# Side-Chain Chemistry on the Face of a DUF386 Domain

## Around the phenylalanine

A phenylalanine made the most distinctive landmark of this binding site: a flat, greasy aromatic ring among strands and loops rich in charged and polar groups. It belonged to the target, a DUF386 domain-containing protein from Fusobacterium. The binder was a 94-residue minibinder built from helices.

Target sequence: MIVGKLKDIGLYKGLSKNLDKAIDSILKEEYKKGNVGKNEIDGEKVFFNVQEIEATKDVEEALFETHKKYIDIQIVIDGVENYGVLLSDEGLEVAEPFNYENDFGLFKKSPETIFTLCPEDFIIFFTDEPHMPCLKVNEKKSIKKVVYKIEK

Starting binder sequence: MRRRRRPTRRARRVARRLRRRLRRLFDGRYAKNPAAQAALRIAERALERAGEFFASGDPYDGIIELLEEAKHQTSALDFKYLIKIIDVVRRDRN

Structure prediction before any mutation:
């Protein structure tokens, strides 16, 4: 997991070709010009999803998710979003067995740490890193966000 | 290149029946489940748009394609309920 300011995301180039393509796309601000839904950068290897979330959730309504195929870069365009994160993989109760066709698993756990993301921020979640997105900040609100998907 | 066609009477009938079936199921079973209700609203929008993206052939294939595309509009939790919706659509085809 990497958390930082969007202006500094170029510091993380050099980890993989696919991640570099996503970082270059972010530095060009292509995510600001995308259509709702899927926007391809390099076919299924690198793309971003523009999501208009009608209402953020209480922690009690949410689950941790993991991915095995795609690395996530999470960006908030409008609003603010809280993320539940875990520093340990201990005590994860399986809520949904891993679905390889759709690249997700769901787990029941209380978040150990919560990050607040604003439009100047990013989070990178590598494969197998649990995260709980779309949490409310104070009250339930709509948000607009982008998730880059990068094939590892 | 996208192809737009007017929906047939059959396609409109299938979309309306599916919407009623899904609403009955989800308002009964998942009435107080925000993720399930969010997924249902996404599916209903896709069903209303079914006529914009029909290729010739089976209307169920066009509907399933729109629902698969809608997976990119939400997180994995809501995703779970979109998968259940796609399964309902597949079973309705027989």

The ring was target Phe104. In the starting design, binder Ala76 and Ile83 on helix 4 packed against it. Nearby, binder Asp78 paired with target Lys57, and Lys80 with target Glu96. Helix 3 laid binder His72 over target Gly37, Lys38, Phe47 and Asn49, while Arg41 and Arg45 on helix 2 both formed salt bridges with target Glu54. The structures, like the changes in binding described here, are a computer model's predictions; none was observed in an experiment.

## The helix 4 face

The first mutant carried three replacements: lysine in place of Gln73, leucine in place of Lys80 and leucine in place of Ile83. In the starting design, Gln73 packed on target Val36, Lys80 packed on target Glu96 and Leu106 and formed a salt bridge with Glu96, and Ile83 packed on target Asn102 and Phe104. One would expect this triple mutant, compared with the starting design, to bind the target much more weakly. The model settled on no reliable placement, so there were no new contacts to read, and the fault could not be assigned to any one replacement. The starting design remained the current lead.

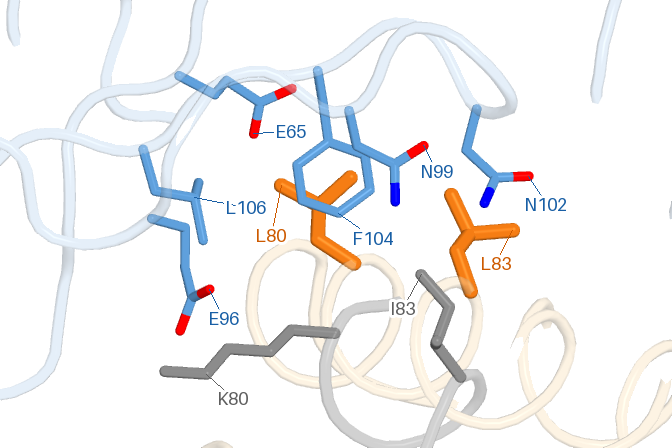
Leucine in place of Lys80 and of Ile83, with the old side chains in gray, the new ones in orange and target residues including Glu96, Asn102 and Phe104 in blue. These views use one predicted model apiece and draw its polar contacts as dashes; the discussion ignores those that don't recur across predictions.

The second mutant had a single replacement, glutamine in place of Leu77. The leucine had packed on target Lys57 and Leu63. Glutamine at position 77 was predicted to be affinity-enhancing. The new side chain still packed on Lys57, and it also hydrogen-bonded to the backbone of target Leu63 and Pro133. A polar side chain probably suited this spot because it could use backbone groups that leucine could not. This mutant became the current lead, and Gln77 was carried forward.

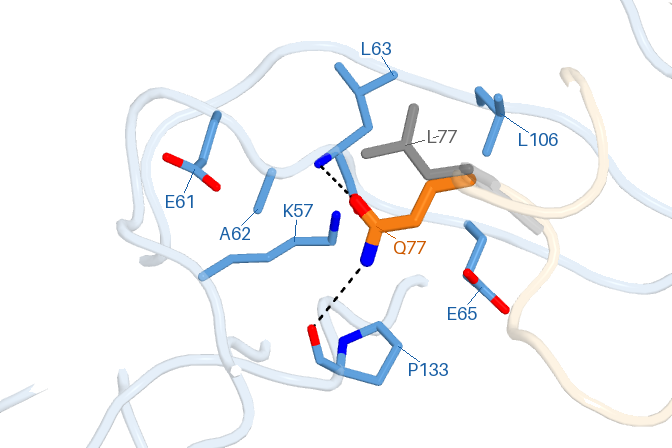
Glutamine in place of Leu77, shown with target residues including Lys57, Leu63 and Pro133.

Another mutant put serine in place of Ala76. The alanine packed on target Glu65 and Phe104, and its backbone hydrogen-bonded to Glu65. If the binder took on this serine, its engagement with the target would likely be severely impaired. Again no dependable pose emerged, so the contacts could not show why. One possibility is that serine's polar hydroxyl was less at home than a methyl group beside the phenylalanine ring. The lead was unchanged.

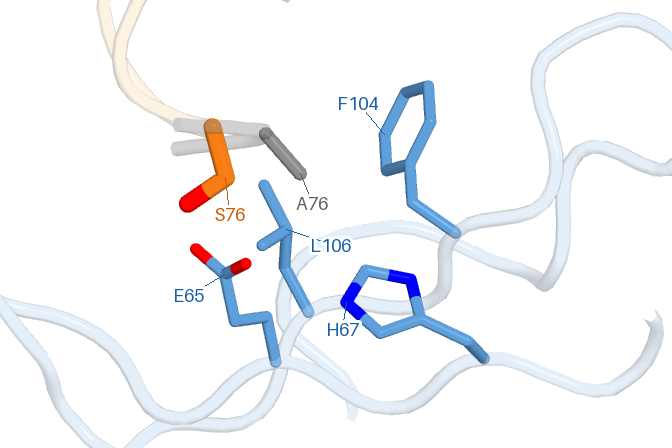
Serine in place of Ala76, laid onto the earlier design's pose, with target residues including Glu65 and Phe104.

## Helix 3 and the charge at Lys57

The following mutant combined glutamine in place of Lys71, arginine in place of Gln73 and asparagine in place of Ile83. Lys71 had hydrogen-bonded to target Asn102, Gln73 had packed on target Val36, and Ile83 had packed on Asn102 and Phe104. One would expect this variant, compared with the current lead, to bind the target much more weakly. The whole pose shifted. Arg73 now met target Glu54, packing on it and hydrogen-bonding to it backbone to backbone, but Gln71 and Asn83 held no steady contact. Binder Arg41 lost its salt bridge with Glu54, and His72 lost part of its contact with the target. New contacts from Asn33, Pro34 and Ser75 evidently did not compensate. The three replacements could not be judged separately, and the lead stood.

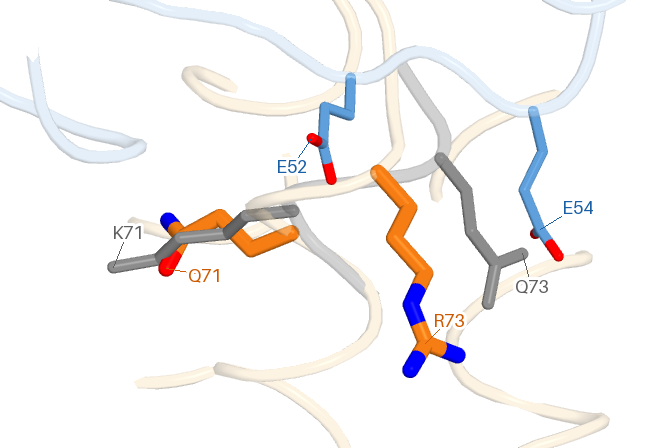
Arginine in place of Gln73 and glutamine in place of Lys71, with the old binder laid onto the new pose and target Glu52 and Glu54 drawn.

Next came glutamine in place of Asp78, whose salt bridge with target Lys57 was the residue's one listed contact. The replacement was predicted to be strongly affinity-lowering. Gln78 made no steady contact with the target. Neighboring Gln77 rearranged, gaining hydrogen bonds to Lys57 and to the backbone of target Glu61, but losing the one to Pro133, and the backbone hydrogen bond from Ala76 to Glu65 disappeared. The likely reason is charge: glutamine is about as long as glutamate, yet it is neutral and cannot form a salt bridge with a lysine. Asp78 was kept.

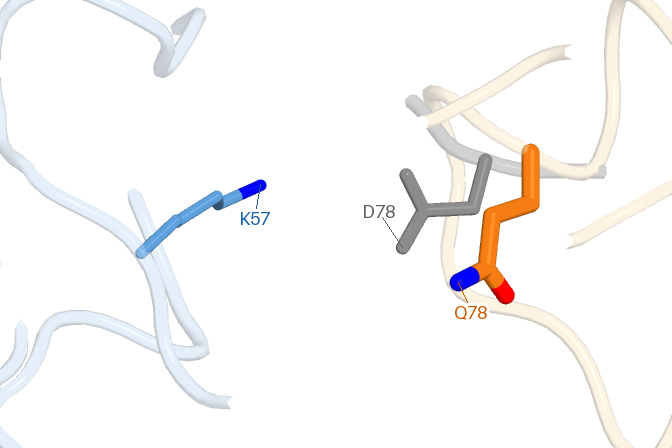
Glutamine in place of Asp78, shown with target Lys57.

A further mutant had aspartate in place of Lys71, the residue that hydrogen-bonded to target Asn102. With this replacement, the binder's engagement with the target would likely be severely impaired. Asp71 made only marginal contact with Asn102, and binder Phe79 no longer packed on Phe104. Aspartate is much shorter than lysine, which probably left it unable to replace the lost contact. The lead did not change.

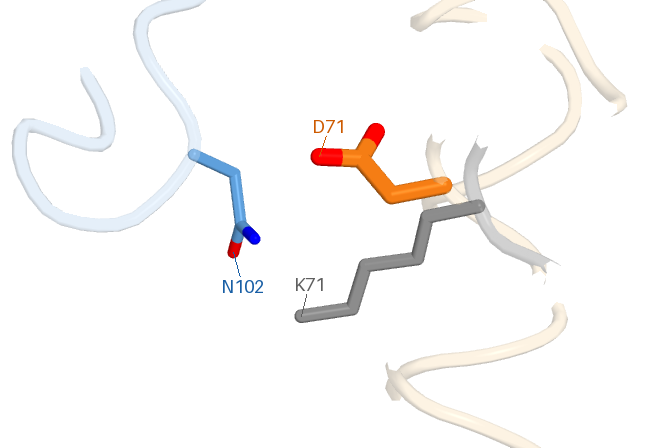
Aspartate in place of Lys71, shown with target Asn102.

## The Phe47 patch and the two ends of helix 4

Three replacements came together in the next mutant: asparagine in place of His72, tryptophan in place of Phe79 and valine in place of Lys80. His72 packed on target Gly37, Lys38, Phe47 and Asn49 and hydrogen-bonded to Asn49. Phe79 packed on target Asn102 and Phe104, and Lys80 on Glu96. One would expect this variant to bind the target about as tightly as the current lead. Asn72 gave up the broad packing but gained a backbone hydrogen bond to target Gln51, while Trp79 and Val80 kept their predecessors' packing. Gln77 also reached target Ala62 and Leu63, and binder Arg90 formed a salt bridge with target Glu101. These gains may have offset the loss at position 72. With no clear advantage, the mutant was not carried forward.

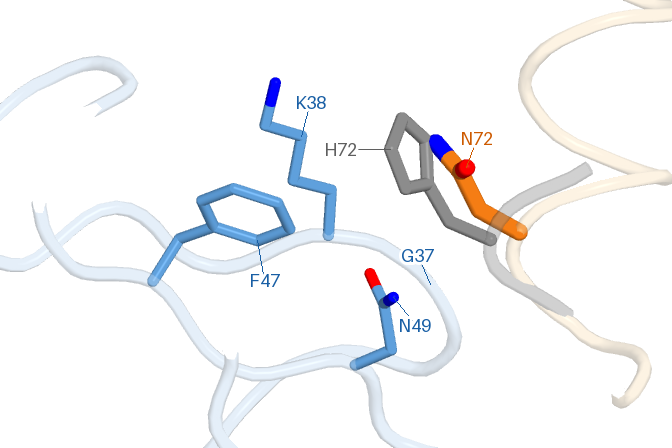
Asparagine in place of His72, shown with target Gly37, Lys38, Phe47 and Asn49.

Another triple mutant had valine in place of Gln77, isoleucine in place of Phe79 and glutamine in place of Ile83. Gln77 supplied the packing on Lys57 and the hydrogen bonds to the backbone of Leu63 and Pro133; Phe79 and Ile83 both packed on Asn102 and Phe104. The combination was predicted to be affinity-preserving. Val77 packed on Leu63, Ile79 kept both of its predecessor's contacts, and Gln83 hydrogen-bonded to Asn102. Pro34, Lys71 and His72 each added a contact as well. The likeliest reading is that losses and gains balanced, though the separate effects stayed hidden. The lead remained as before.

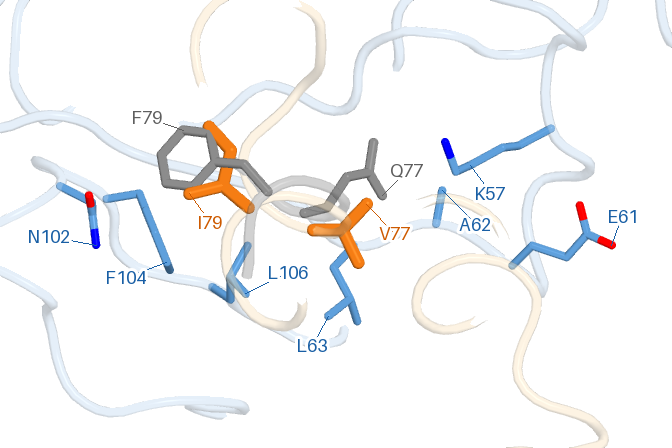
Valine in place of Gln77 and isoleucine in place of Phe79, with target residues including Lys57, Leu63, Asn102 and Phe104.

Position 77 was then changed alone, with arginine in place of the glutamine that packed on Lys57 and hydrogen-bonded to the backbone of Leu63 and Pro133. If the binder took on this arginine, its engagement with the target would likely be severely impaired. Arg77 packed on target Lys57 and Glu61 and hydrogen-bonded to the backbone of Glu61, so it did not lack contacts. But it set a positive charge close to Lys57, and the salt bridge between Asp78 and that lysine was lost. Repulsion between like charges is the probable cause. Gln77 stayed.

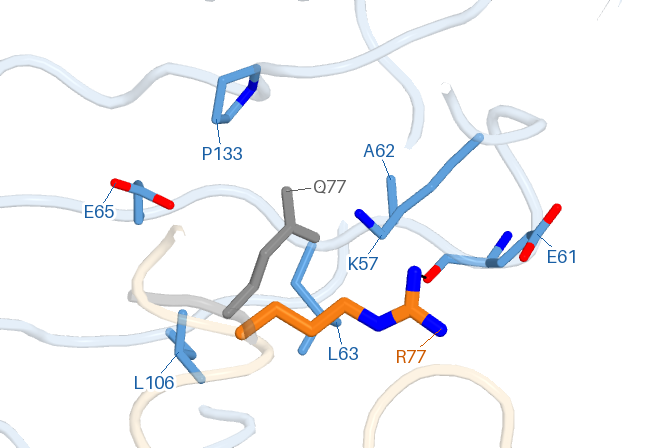
Arginine in place of Gln77, shown with target residues including Lys57, Glu61 and Leu63.

## From helix 2 to the Phe47 patch

The next mutant joined valine in place of Pro34, tyrosine in place of His72 and isoleucine in place of Phe79. Pro34 had no steady contact with the target. His72 covered Gly37, Lys38, Phe47 and Asn49 and hydrogen-bonded to Asn49, and Phe79 packed on Asn102 and Phe104. One would expect this variant, compared with the current lead, to bind the target much more tightly. Val34 now packed on target Lys57 and Glu61. Tyr72 packed on the same four residues as the histidine and gained a backbone hydrogen bond to Gln51, while Ile79 kept only Phe104. Gln77 shifted to pack on Ala62 and Leu63 and to hydrogen-bond to the backbone of Glu61. Added greasy surface at position 34 and a larger aromatic ring at 72 may both have helped, but no mutant separated the three replacements. All three were carried forward in the new current lead.

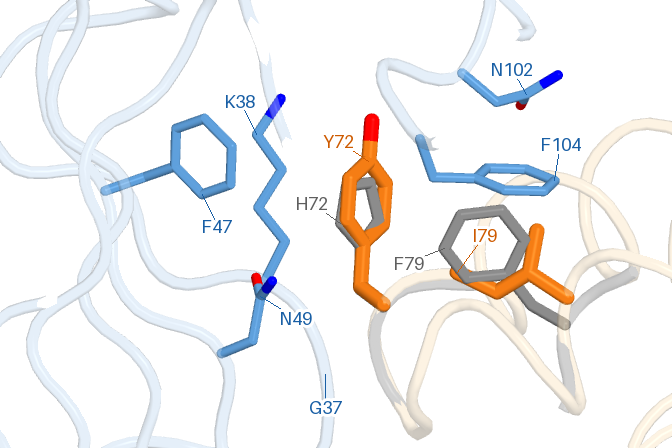
Tyrosine in place of His72 and isoleucine in place of Phe79, with target residues including Phe47, Asn49, Asn102 and Phe104.

## The Lys57 and Glu96 edges

On this lead, one mutant combined glycine in place of Ala31, glutamate in place of Asp78 and valine in place of Lys80. Ala31 made no steady contact; Asp78 held its salt bridge with Lys57; Lys80 packed on Glu96 and Leu106 and formed a salt bridge with Glu96. The combination was predicted to be affinity-preserving. Glu78 kept the salt bridge with Lys57, as its matching negative charge would allow, and Val80 packed on Glu96 and Phe104. Gln77 gained a hydrogen bond to Lys57, while Val34 lost its packing there and Ala76 its backbone hydrogen bond to Glu65. The lead was retained.

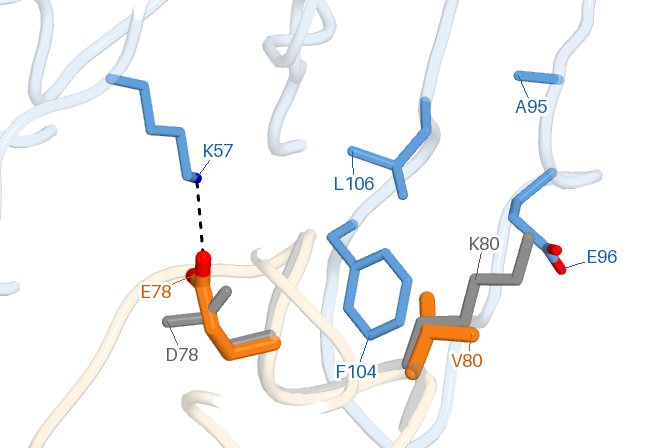
Valine in place of Lys80 and glutamate in place of Asp78, with target residues including Lys57, Glu96 and Phe104.

A close relative kept those changes at positions 78 and 80 but paired them with aspartate in place of Asn33, leaving Ala31 alone. Asn33 had no steady contact with the target, and the roles of Asp78 and Lys80 were as just described. With these replacements, the binder's engagement with the target would likely be preserved. Asp33 also stayed clear of the target. Glu78 and Val80 made the same contacts as in the previous mutant, and this time Ala76 kept its backbone hydrogen bond. Packing on Phe104 may have made up for the lost charge pair at Glu96. The lead was again unchanged.

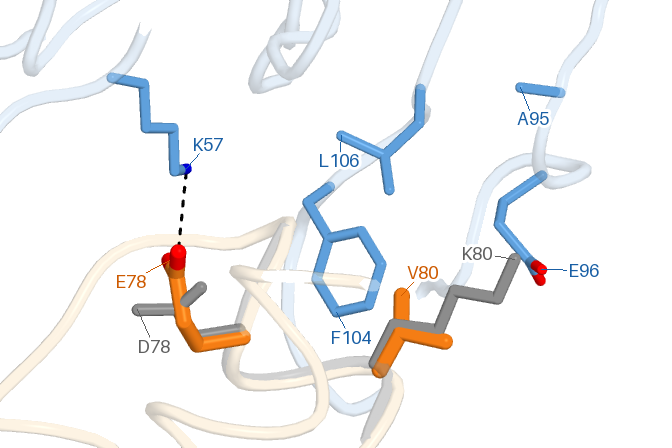
Valine in place of Lys80 and glutamate in place of Asp78, in the mutant that also had aspartate in place of Asn33, with target residues including Lys57, Glu96 and Phe104.

Position 76 came up again, with isoleucine in place of the alanine that packed on Glu65 and Phe104 and hydrogen-bonded to Glu65 through its backbone. One would expect this variant, compared with the current lead, to bind the target much more weakly. Ile76 still packed on both residues, but the backbone hydrogen bond was gone. So were the packing of Val34 on Lys57, the hydrogen bond from Gln77 to Glu61 and the salt bridge from Asp78 to Lys57. The larger side chain probably needed room that the interface could not give without disturbing its neighbors. Ala76 was kept.

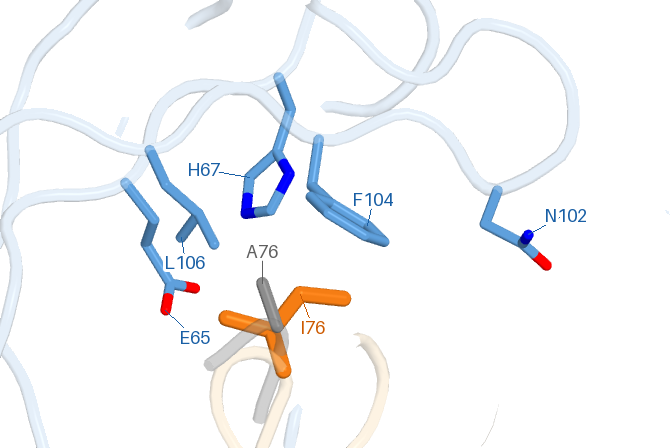
Isoleucine in place of Ala76, shown with target residues including Glu65, Asn102 and Phe104.

Another mutant had alanine in place of Gly51, glutamate in place of Asp78 and valine in place of Lys84. Neither Gly51 nor Lys84 made steady contact with the target, so only the salt bridge from Asp78 to Lys57 was directly at stake. The combination was predicted to be affinity-preserving. Glu78 held the salt bridge, Gln77 gained a hydrogen bond to Lys57, and Val34 lost its packing on that lysine. Ala51 and Val84 still made no steady contact. Retaining the negative charge at position 78 probably mattered most here. The lead held its place.

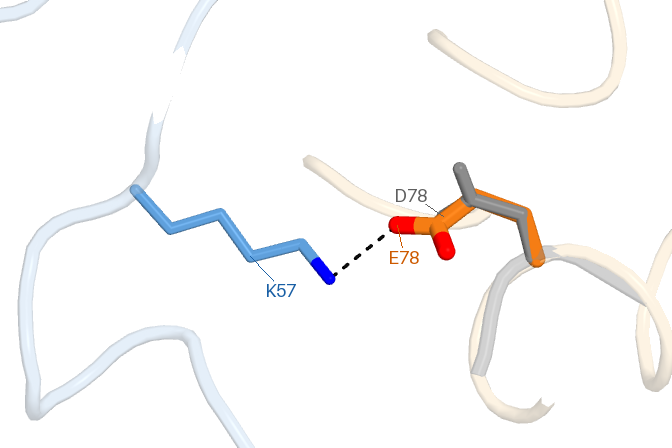
Glutamate in place of Asp78, shown with target Lys57.

## The loop before helix 4

Ser75 lay in the loop leading into helix 4, in only slight contact with target Lys57, Glu65, Pro133 and Cys134. One mutant had isoleucine in its place. If the binder took on this replacement, its engagement with the target would likely be severely impaired. No trustworthy pose was found, so there were no contacts to explain the result. A bulky, greasy side chain may simply have been a poor fit where a small polar one had sat. Ser75 remained.

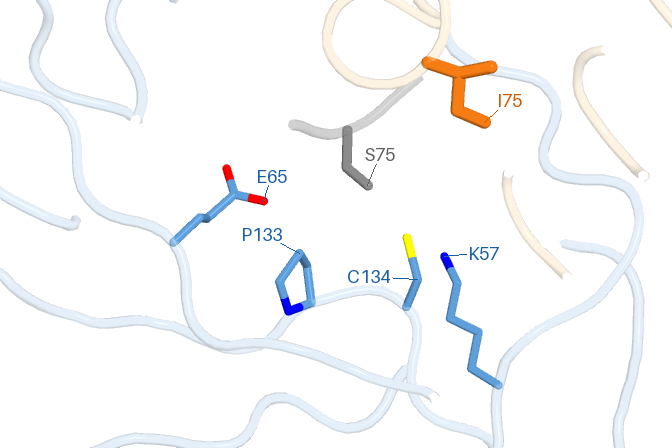
Isoleucine in place of Ser75, laid onto the earlier design's pose, with target Lys57, Glu65, Pro133 and Cys134.

The last mutant combined isoleucine in place of Arg41, methionine in place of Tyr72 and aspartate in place of Ser75. Arg41 formed a salt bridge with Glu54; Tyr72 packed on Gly37, Lys38, Phe47 and Asn49 and hydrogen-bonded to Gln51 through its backbone; Ser75 made only its slight contacts. One would expect this variant to bind the target much more weakly than the current lead. The model again found no reliable pose. Isoleucine cannot pair with Glu54 and methionine has no aromatic ring, so either change may have hurt, but the three could not be told apart. None was carried forward.

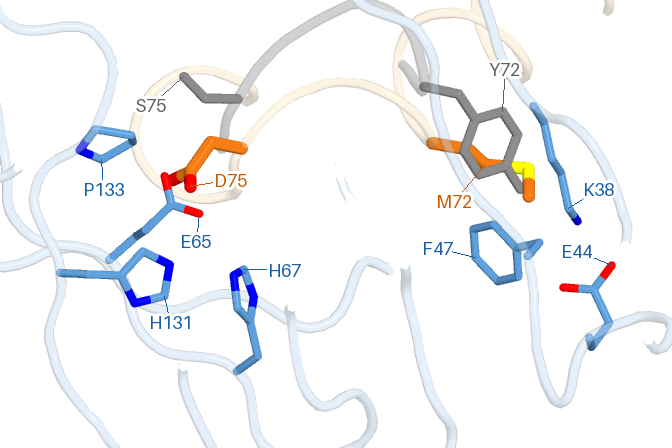
Methionine in place of Tyr72 and aspartate in place of Ser75, laid onto the earlier design's pose, with target residues including Lys38, Phe47, Glu65 and Pro133.

## The final interface

The best design overall was therefore the mutant that joined Val34, Tyr72 and Ile79 to the earlier Gln77. It was predicted to bind much more tightly than the starting design, and its modelled interface was a confident one.

Final binder sequence: MRRRRRPTRRARRVARRLRRRLRRLFDGRYAKNVAAQAALRIAERALERAGEFFASGDPYDGIIELLEEAKYQTSAQDIKYLIKIIDVVRRDRN

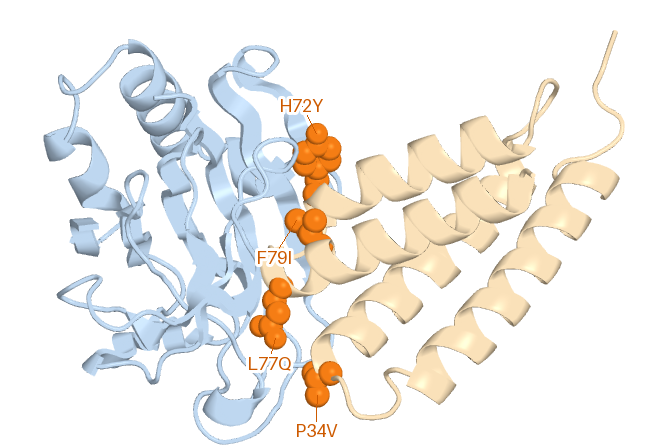
The whole final complex, with the target in pale blue, the binder in pale orange and the side chains that differ from the start as orange spheres.

## What this target wants from a binder

The predictions favor a negative charge at binder position 78, facing target Lys57. Glutamine there was costly on its own, while glutamate was tolerated each time, though always alongside other replacements. Next door, position 77 favors a neutral polar side chain: glutamine improved on leucine, and arginine, which crowded Lys57 with like charge, did badly. Valine was tolerated there in one combination.

Position 76, beside target Glu65 and Phe104, favors alanine, since both serine and isoleucine were predicted to be harmful alone. Position 75 favors a small side chain such as serine; isoleucine was harmful alone, and aspartate was seen only in a failed combination. Lysine is favored at position 71, near target Asn102. Aspartate there was harmful alone, and glutamine appeared only in a mutant that failed.

Around target Phe47, tyrosine at position 72 belonged to the best combination, but its own share is unproven, and asparagine was tolerated in another. The same caution covers valine at position 34. Position 79, near Phe104, accepted phenylalanine, tryptophan and isoleucine, all sizeable and greasy. At position 80, valine was tolerated in combinations, so the lysine's salt bridge with Glu96 seems dispensable; leucine appeared only in a failed one. Evidence at positions 41, 73 and 83 comes wholly from combinations, so the safer course is to keep Arg41, Gln73 and Ile83. Above all, the predictions advise against adding positive charge beside Lys57, removing the negative charge that answers it, or altering the small residues where helix 4 begins.